# Mutations in an antibody Fv against a Rap1a immunity protein domain-containing protein

Target, Rap1a immunity protein domain-containing protein: MRQYILAILLSVLSAMSIAREAPAAAEKRDWIFSGFELIEALEGRSGDGMSGEAGRIVSNARAIAYIAGVADAASGARWCGAGNVLRHELVDRVYTYLRSLASDRLKGSASSLVVEGLAEAFPCRAN

Starting Fv, numbered sequentially along each chain: VH: QVQLVQSGAEVKKPGASVKVSCKASGYIFALSVVHWVRQAPGQGLEWMGYIDLYFGVIKYNEKFKGKATMTSDTSASTAYMELSSLRSDDTAVYYCARSLSWYAPSDYWGQGTTVTVSS VL: DIVMTQSPSTLSASVGDRVTITCKASQSVYRILAWYQQKPGKAPKLLISDASKLQSGVPSRFSGSGSGTEFTLTISSLQPDDFATYFCQQLKSRTYTFGQGTKLEIK

The two are predicted to dock like this:
Amino acid sequence: MRQYILAILLSVLSAMSIAREAPAAAEKRDWIFSGFELIEALEGRSGDGMSGEAGRIVSNARAIAYIAGVADAASGARWCGAGNVLRHELVDRVYTYLRSLASDRLKGSASSLVVEGLAEAFPCRAN
Amino acid sequence: QVQLVQSGAEVKKPGASVKVSCKASGYIFALSVVHWVRQAPGQGLEWMGYIDLYFGVIKYNEKFKGKATMTSDTSASTAYMELSSLRSDDTAVYYCARSLSWYAPSDYWGQGTTVTVSS
Amino acid sequence: DIVMTQSPSTLSASVGDRVTITCKASQSVYRILAWYQQKPGKAPKLLISDASKLQSGVPSRFSGSGSGTEFTLTISSLQPDDFATYFCQQLKSRTYTFGQGTKLEIK
């Protein structure tokens, strides 16, 4: 009986260890969200443990909200015309910009890349 | 499971109009995009436009502005496309297709609705 | 509008053959390209998104490659179920254009 209790406990610990995925490669970065991760989220592959259609929708909606938040924070300084740009167009221009970038650029900060895409699509007037 | 079921075949005379329906099930209709695609007999696929139900945005291929009108009834999980002032060259199979977002490919398609315009 | 040109228009092949279909864009579409399969009297079926990402349930003998203006769909060992028409579609621009199609026929 005691031997079976110990084996059960070891099996549970092993299952817990096996179920825990190792984190992605241990390169340190000082941003929370990368350009690549934002593309994955926009494309419905970042559901945070939710699967199926619900996970795809949650992933996409969170990515859209992220882009809107970055856009608001950078409005008037890095990009302009917010009063004349619908959210749909904003996301469209950012997505197209991200997809134009090489893989090494996409390892960088998503927020910096979003601002770059907005600045390219909706520049502030010089002069 | 995701499914799109379209209304049945239509035979119309020139100058009439037709409204094709596309009923969705197995997913959250109100948070997705519905595309309309046509295929004339023996020809390829032609994108007509989409309705983005999340943003409430409708985009038409310029070729079909004034010809096609896309609408939806979220309570019935149904998308509609109306074709006006039908001509014989509007004879085609019309598909509805679902995507996650407007920039994503269409991963589920309706069975198609044949519209025939003849005198 | 971005014009998508497929080649060949018709391709005859035998079961077991390796088949390649090409799609050329009139301007860069980056990697924002999909491939569809359509059998007679049926709706198109999505095979590949993002130029090379295989859809769930699509056999591994299908693969896609390319970026910018030139893309290929490859079937490594043709099966009887693969005789169909194949379309590429670009999703980079606001008017999402299809290629004219490639009909794959049994030899």
């Amino acid at each position: 009986m005691r031997q079976y209790i110990l084996a059960i406990l070891l099996s549970v610990l092993s299952a817990m260890s096996i179920a825990r995925e190792a984190p992605a490669a241990a390169e340190k970065r000082d941003w929370i969200f990368s350009g690549f991760e934002l593309i994955e989220a926009l494309e419905g592959r970042s559901g945070d443990g939710m699967s199926g259609e619900a996970g795809r929708i949650v992933s996409n909606a969170r990515a859209i909200a992220y882009i809107a938040g970055v856009a608001d924070a950078a409005s008037g300084a890095r990009w302009c015309g917010a009063g004349n740009v619908l959210r749909h167009e904003l996301v469209d221009r950012v997505y197209t910009y991200l997809r134009s970038l090489a893989s090494d650029r996409l390892k960088g900060s998503a927020s910096s890349l979003v601002v770059e895409g907005l600045a390219e699509a909706f520049p502030c007037r010089a002069n | 499971q995701v499914q799109l079921v379209q209304s049945g075949a239509e035979v119309k005379k020139p100058g009439a109009s037709v409204k094709v329906s596309c009923k969705a099930s197995g997913y959250i209709f109100a948070l997705s995009v519905v595309h309309w695609v046509r295929q004339a007999p023996g020809q390829g696929l032609e994108w007509m436009g989409y309705i983005d139900l999340y943003f409430g945005v409708i985009k038409y291929n310029e070729k079909f502005k004034g010809k096609a009108t896309m609408t939806s009834d979220t309570s019935a999980s149904t998308a509609y496309m109306e074709l006006s002032s039908l001509r014989s060259d509007d004879t085609a199979v019309y598909y509805c297709a679902r995507s996650l977002s407007w920039y994503a490919p269409s991963d589920y398609w309706g069975q198609g609705t044949t519209v025939t315009v003849s005198s | 509008d971005i014009v998508m040109t497929q080649s060949p228009s018709t391709l005859s092949a035998s079961v077991g053959d390796r088949v390649t279909i090409t799609c050329k864009a009139s301007q860069s579409v980056y990697r924002i390209l999909a491939w569809y399969q359509q059998k007679p009297g049926k709706a198109p079926k999505l095979l590949i998104s993002d130029a090379s990402k295989l859809q769930s349930g699509v056999p591994s003998r299908f693969s896609g490659s390319g970026s910018g203006t030139e893309f290929t769909l490859t079937i490594s060992s043709l099966q009887p179920d693969d005789f169909a028409t194949y379309f590429c579609q670009q999703l980079k621009s606001r008017t999402y254009t299809f290629g004219q199609g490639t009909k794959l026929e049994i030899k």

All structures and binding outcomes here were computed rather than measured.

## VH p.Tyr103Trp

In predicted binding, VH p.Tyr103Trp was neither a gain nor a loss relative to the parent sequence. In CDR-H3, tryptophan lost tyrosine's hydrogen bonds to target Asn60 and the Leu42 backbone, but kept the packing against Leu42 and Tyr95 and added Val91. The broader ring may have compensated. Tyrosine was retained.

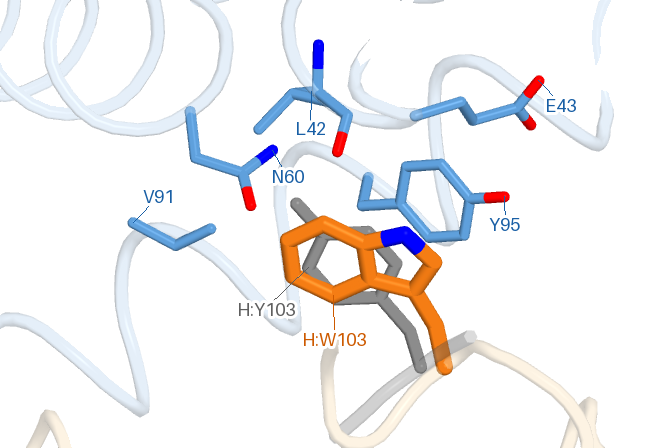
VH p.Tyr103Trp, with the old side chain gray, the new one orange, and target Leu42, Asn60, Val91 and Tyr95 blue. Throughout, dashed lines are the polar contacts of just the one model drawn; the discussion ignores those that don't recur across predictions.

## VH p.Tyr103Ser

In the VH p.Tyr103Ser variant, modelled binding was far weaker than in the parent sequence. Serine hydrogen-bonded to target Arg99 but gave up Leu42, Asn60 and Tyr95, and the Fv shifted. It was probably too small to replace the ring.

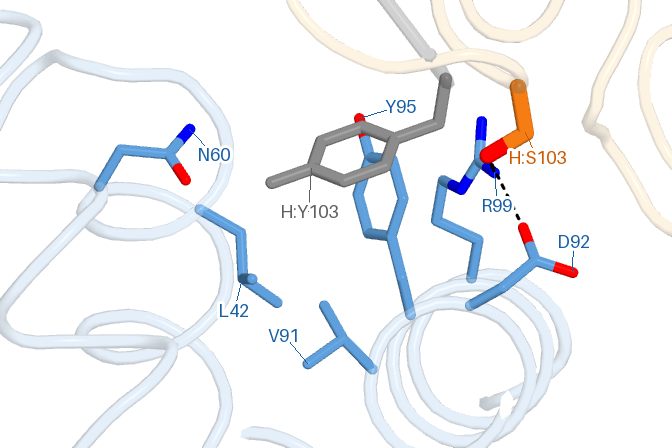
VH p.Tyr103Ser with target Leu42, Asn60, Tyr95 and Arg99.

## VL p.Lys53Arg

Versus the parent sequence, VL p.Lys53Arg was predicted to bind better, and it was kept. This CDR-L2 position still formed a salt bridge with target Glu40 and lay against Arg45, but no longer bridged to Glu43. The contacts alone did not explain the gain.

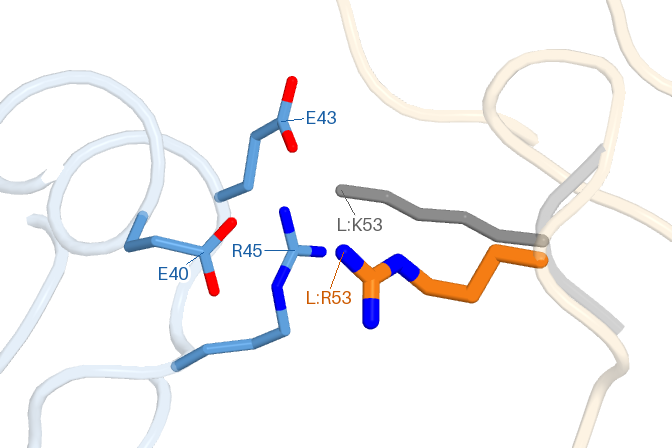
VL p.Lys53Arg with target Glu40, Glu43 and Arg45.

## VL p.Lys92Asn

In computed binding, VL p.Lys92Asn was a step backward from the parent sequence. The CDR-L3 lysine had only grazed target Thr96, and asparagine made no lasting contact, a difference too small to offer a clear explanation.

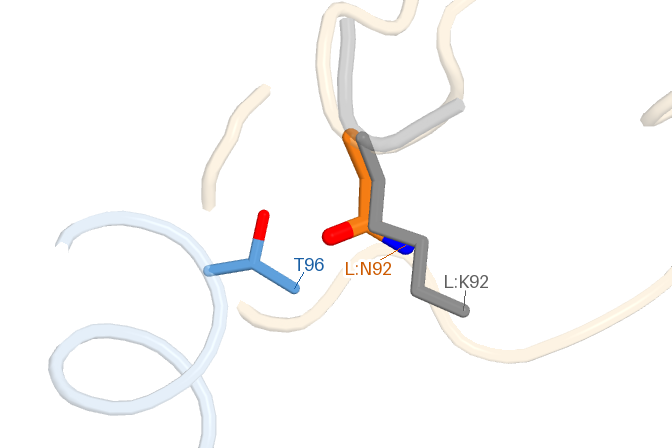
VL p.Lys92Asn with target Thr96.

## VH p.Tyr50Gly

In the VH p.Tyr50Gly variant, predicted binding was far weaker than in the parent sequence. The CDR-H2 tyrosine had hydrogen-bonded to target His88, and with glycine the Fv could not be placed reliably. Removing the ring may also have loosened the loop.

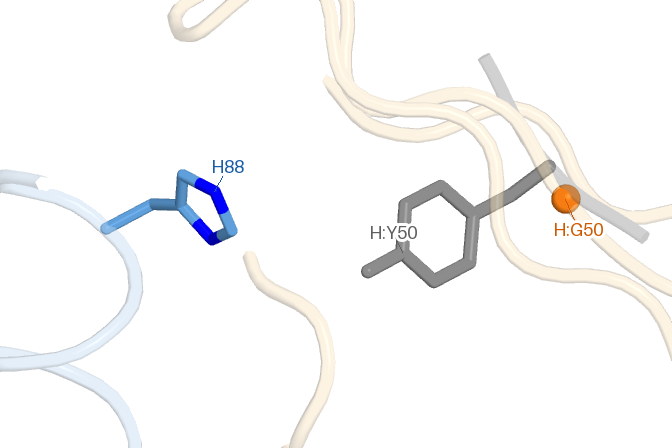
VH p.Tyr50Gly with target His88.

## VH p.Asp52Ser/p.Phe55Ser/p.Leu100Phe

Versus the parent sequence, VH p.Asp52Ser/p.Phe55Ser/p.Leu100Phe was predicted to bind far worse. In CDR-H2, Ser52 lost a glancing contact with target His88, while VH Ser55 kept target His88 but lost Ile64 and Arg87. In CDR-H3, Phe100 traded target Ile57 and Asn60 for Leu42 and Gly44. Lost packing on the two isoleucines was a plausible cause, though no mutation was isolated.

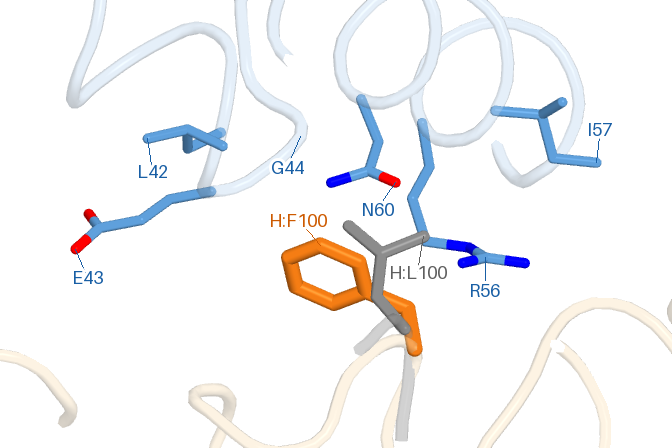
VH p.Leu100Phe with target Leu42, Gly44, Ile57 and Asn60.

## VH p.Phe55Tyr / VL p.Tyr30Trp/p.Arg31Trp

In modelled binding, VH p.Phe55Tyr / VL p.Tyr30Trp/p.Arg31Trp was a large step backward from the parent sequence. The more polar VH Tyr55 lost target Ile64. In CDR-L1, Trp30 added target Thr96. VL Trp31 rested on target Arg99, removing a like-charge pairing but also a backbone hydrogen bond. Their effects could not be separated.

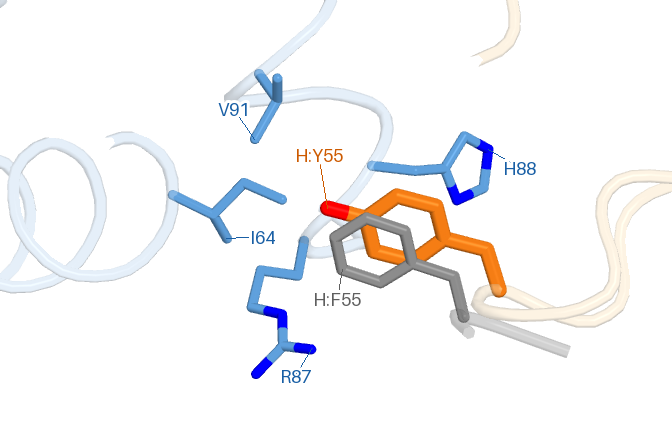
VH p.Phe55Tyr with target Ile64, Arg87 and His88.

## VH p.Tyr103Met

In the VH p.Tyr103Met variant, computed binding was far weaker than in the parent sequence. Methionine still touched target Leu42 and Tyr95 but lacked tyrosine's hydrogen bonds. Since tryptophan had lost those bonds without penalty, this position appeared to need a large aromatic ring more than a hydroxyl.

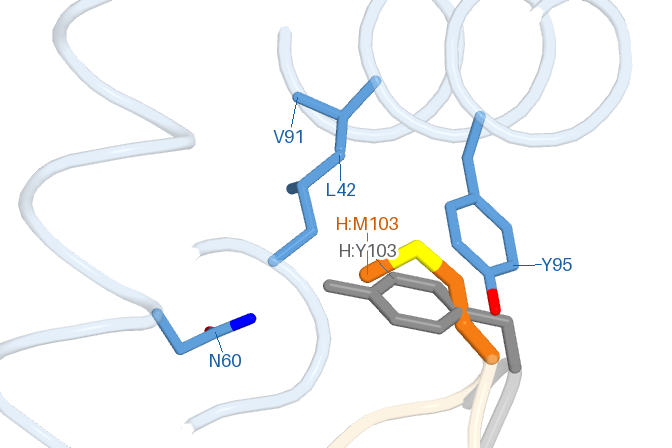
VH p.Tyr103Met with target Leu42, Asn60 and Tyr95.

## VL p.Ile32Leu

Versus the parent sequence, VL p.Ile32Leu was predicted to bind better, and it was carried forward. The CDR-L1 leucine kept isoleucine's contact with target Arg99 and also reached Tyr95, suggesting that branching farther from the backbone fitted better. Hydrogen bonds also appeared from VH Ser101 to target Asn60 and from VL Arg94 to target Thr96.

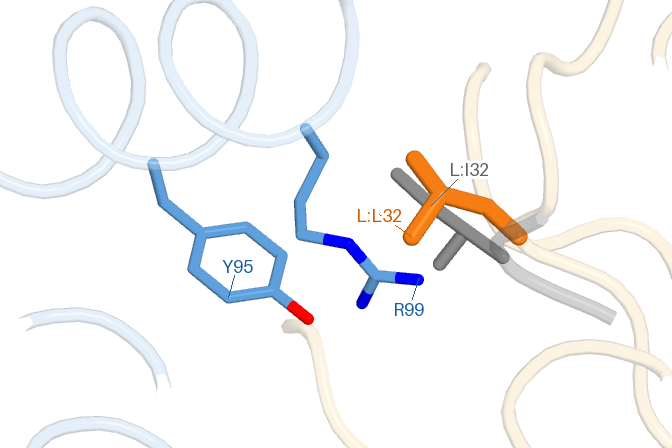
VL p.Ile32Leu with target Tyr95 and Arg99.

## VH p.Trp102Tyr / VL p.Asp50Glu

In predicted binding, VH p.Trp102Tyr / VL p.Asp50Glu fell far behind the parent sequence. The CDR-H3 tryptophan had covered target His88, Val91 and Asp92, hydrogen-bonding to the last, and the CDR-L2 aspartate had formed a salt bridge with target Arg99. Although both mutations were conservative, no reliable complex emerged, and neither could be blamed alone.

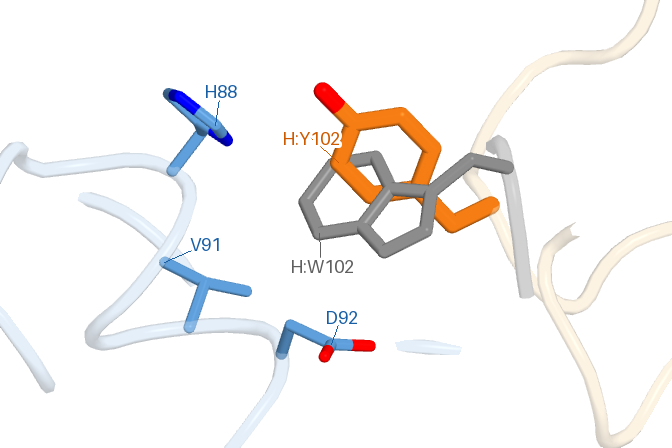
VH p.Trp102Tyr with target His88, Val91 and Asp92.

## VH p.Arg98Phe

In the VH p.Arg98Phe variant, modelled binding was about as strong as in the parent sequence, which was retained. The CDR-H3 arginine had paired with target Glu53 while sitting near Arg56, whereas phenylalanine engaged neither. Relief of repulsion and a new hydrogen bond from VH Tyr108 to target Glu53 may have offset the lost salt bridge.

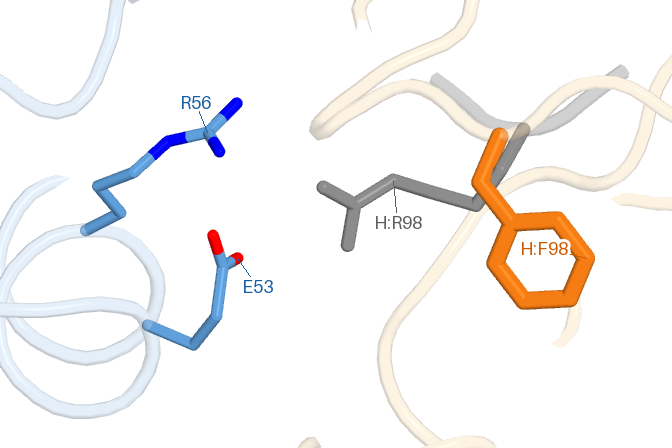
VH p.Arg98Phe with target Glu53 and Arg56.

## VL p.Arg31Glu

Versus the parent sequence, VL p.Arg31Glu was predicted to bind about equally well, and it was not kept. Both CDR-L1 residues only brushed target Arg99, probably too loosely for the charge reversal to matter.

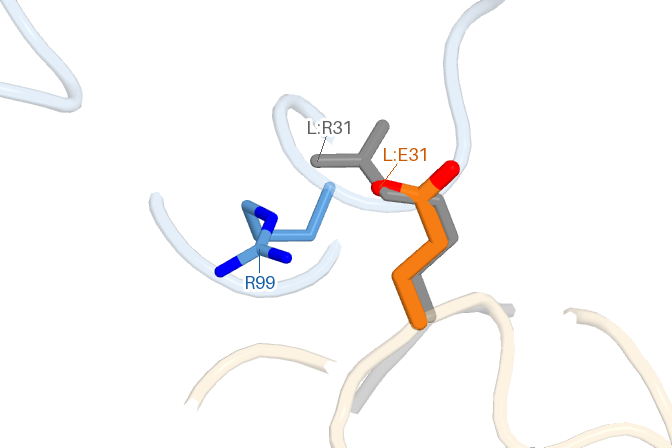
VL p.Arg31Glu with target Arg99.

## VH p.Arg98Gly / VL p.Tyr30Trp/p.Arg94Tyr

In computed binding, VH p.Arg98Gly / VL p.Tyr30Trp/p.Arg94Tyr was neither a gain nor a loss, so the parent sequence stood. VH Gly98 lost the salt bridge to target Glu53, and Tyr94 in CDR-L3 lost arginine's bonds to target Asp92 and Thr96. New contacts from VL Trp30 to target Thr96 and from VH Tyr108 to target Glu53 may have made up the difference.

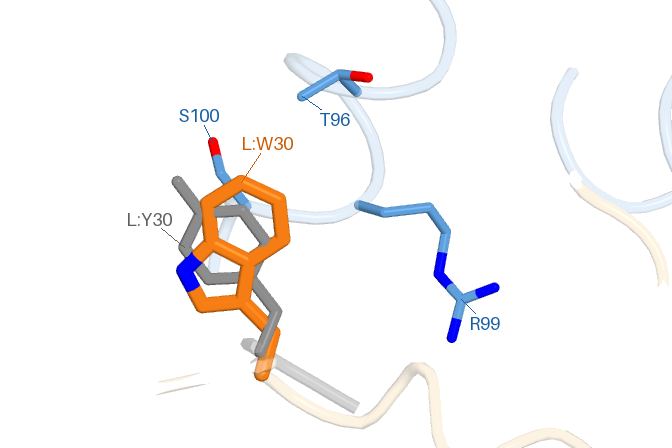
VL p.Tyr30Trp with target Thr96, Arg99 and Ser100.

## VH p.Ile28Thr/p.Leu31Val

In the VH p.Ile28Thr/p.Leu31Val variant, predicted binding was stronger than in the parent sequence, and both mutations were kept. The smaller CDR-H1 residues still touched target Ile57. VH Thr28 added backbone and side-chain hydrogen bonds to target Glu53, which lost its salt bridge with VH Arg98. A hydroxyl plausibly suited that carboxylate, but neither mutation was tested alone.

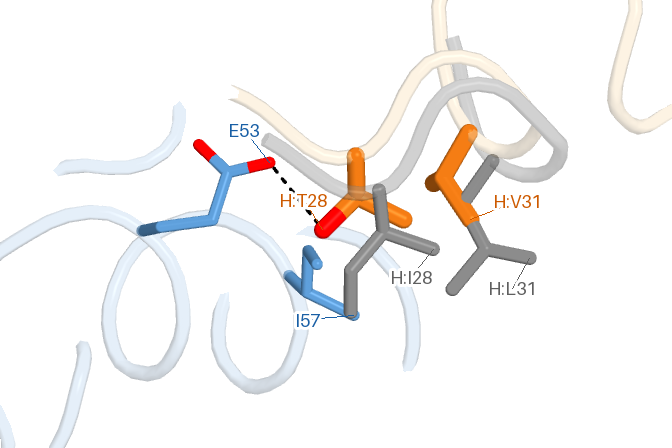
VH p.Ile28Thr/p.Leu31Val with target Glu53 and Ile57.

## VH p.Tyr27Asn/p.Val57His/p.Trp102Tyr

Versus the parent sequence, VH p.Tyr27Asn/p.Val57His/p.Trp102Tyr was predicted to bind far worse. Tyr27 in CDR-H1 had skimmed target Glu53, and Val57 in CDR-H2 had leaned on target His88. The new complex was too uncertain to interpret. Both variants carrying VH Tyr102 ended this way, implicating the loss of tryptophan without proving it.

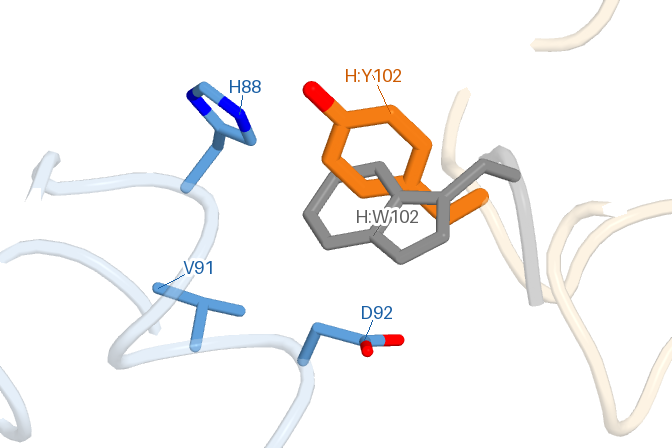
VH p.Trp102Tyr with target His88, Val91 and Asp92.

## VH p.Val31Ala/p.Ser101Arg/p.Ala104Leu

In modelled binding, VH p.Val31Ala/p.Ser101Arg/p.Ala104Leu improved on the parent sequence and replaced it. VH Ala31 still reached target Ile57. In CDR-H3, Arg101 lay against and hydrogen-bonded to target Asn60, which serine had scarcely touched, and VH Leu104 gained a contact with target Glu43. Target Glu53 exchanged its hydrogen bonds with VH Thr28 for the salt bridge with VH Arg98. The longer side chains may have filled unused space, though their contributions were not separated.

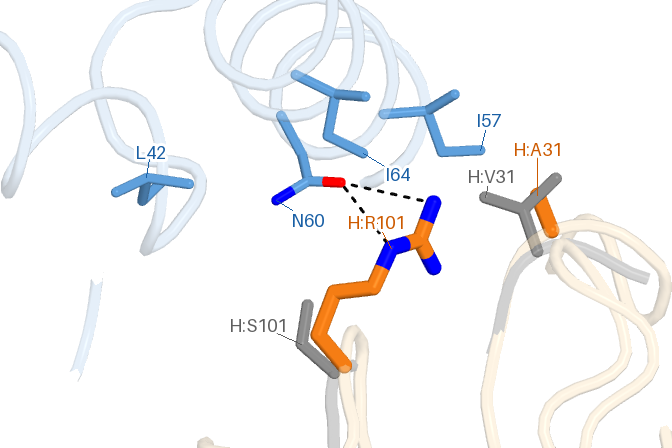
VH p.Val31Ala/p.Ser101Arg with target Leu42, Ile57, Asn60 and Ile64.

## VH p.Phe55Tyr/p.Arg101Gly / VL p.Tyr30Thr

In the VH p.Phe55Tyr/p.Arg101Gly / VL p.Tyr30Thr variant, computed binding was far weaker than in the parent sequence. VH Tyr55 again lost target Ile64, VH Gly101 released target Asn60, and VL Thr30 hardly reached target Arg99 and Ser100. VH Trp102 also lost its hydrogen bond to target Asp92. These losses probably added up.

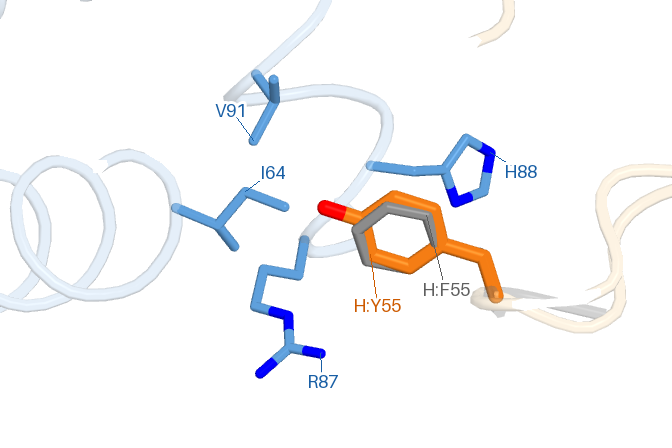
VH p.Phe55Tyr with target Ile64, Arg87 and His88.

## The resulting Fv and what the predictions favored

The best design carried VH p.Ile28Thr/p.Leu31Ala/p.Ser101Arg/p.Ala104Leu and VL p.Ile32Leu/p.Lys53Arg. Its interface was modelled with confidence, and it was predicted to bind far better than the starting Fv.

Final sequence: VH: QVQLVQSGAEVKKPGASVKVSCKASGYTFAASVVHWVRQAPGQGLEWMGYIDLYFGVIKYNEKFKGKATMTSDTSASTAYMELSSLRSDDTAVYYCARSLRWYLPSDYWGQGTTVTVSS VL: DIVMTQSPSTLSASVGDRVTITCKASQSVYRLLAWYQQKPGKAPKLLISDASRLQSGVPSRFSGSGSGTEFTLTISSLQPDDFATYFCQQLKSRTYTFGQGTKLEIK

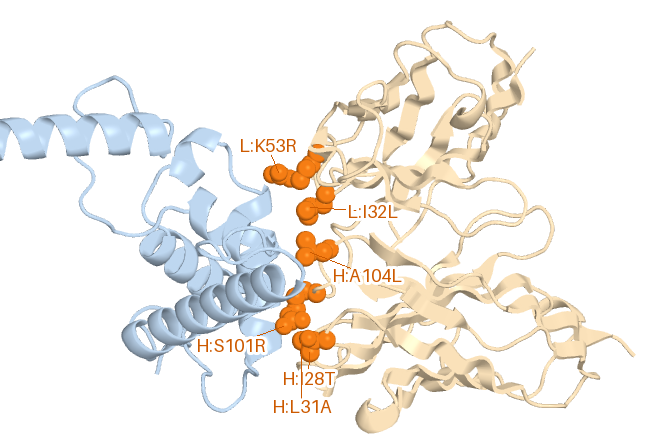
The whole final complex, with the target pale blue, the Fv pale orange and side chains that differ from the start as orange spheres.

The predictions favored an aromatic core: tyrosine or tryptophan at VH 103 against target Leu42 and Tyr95, and tyrosine over glycine at VH 50. Combined variants also supported VH Trp102 against target His88, Val91 and Asp92, and VH Phe55 against target Ile64.

Around that core, they favored VL Leu32 beside target Tyr95 and Arg99, and VL Arg53 beside target Glu40. As groups, smaller residues at VH 28 and 31 near target Ile57 and longer ones at VH 101 and 104, reaching target Asn60 and Glu43, were preferred. VH 98 tolerated losing its charge, and VL 31 tolerated a reversal.

The predictions argued against serine or methionine at VH 103, glycine at VH 50, and combinations that replaced VH Phe55 or Trp102, even with another aromatic residue.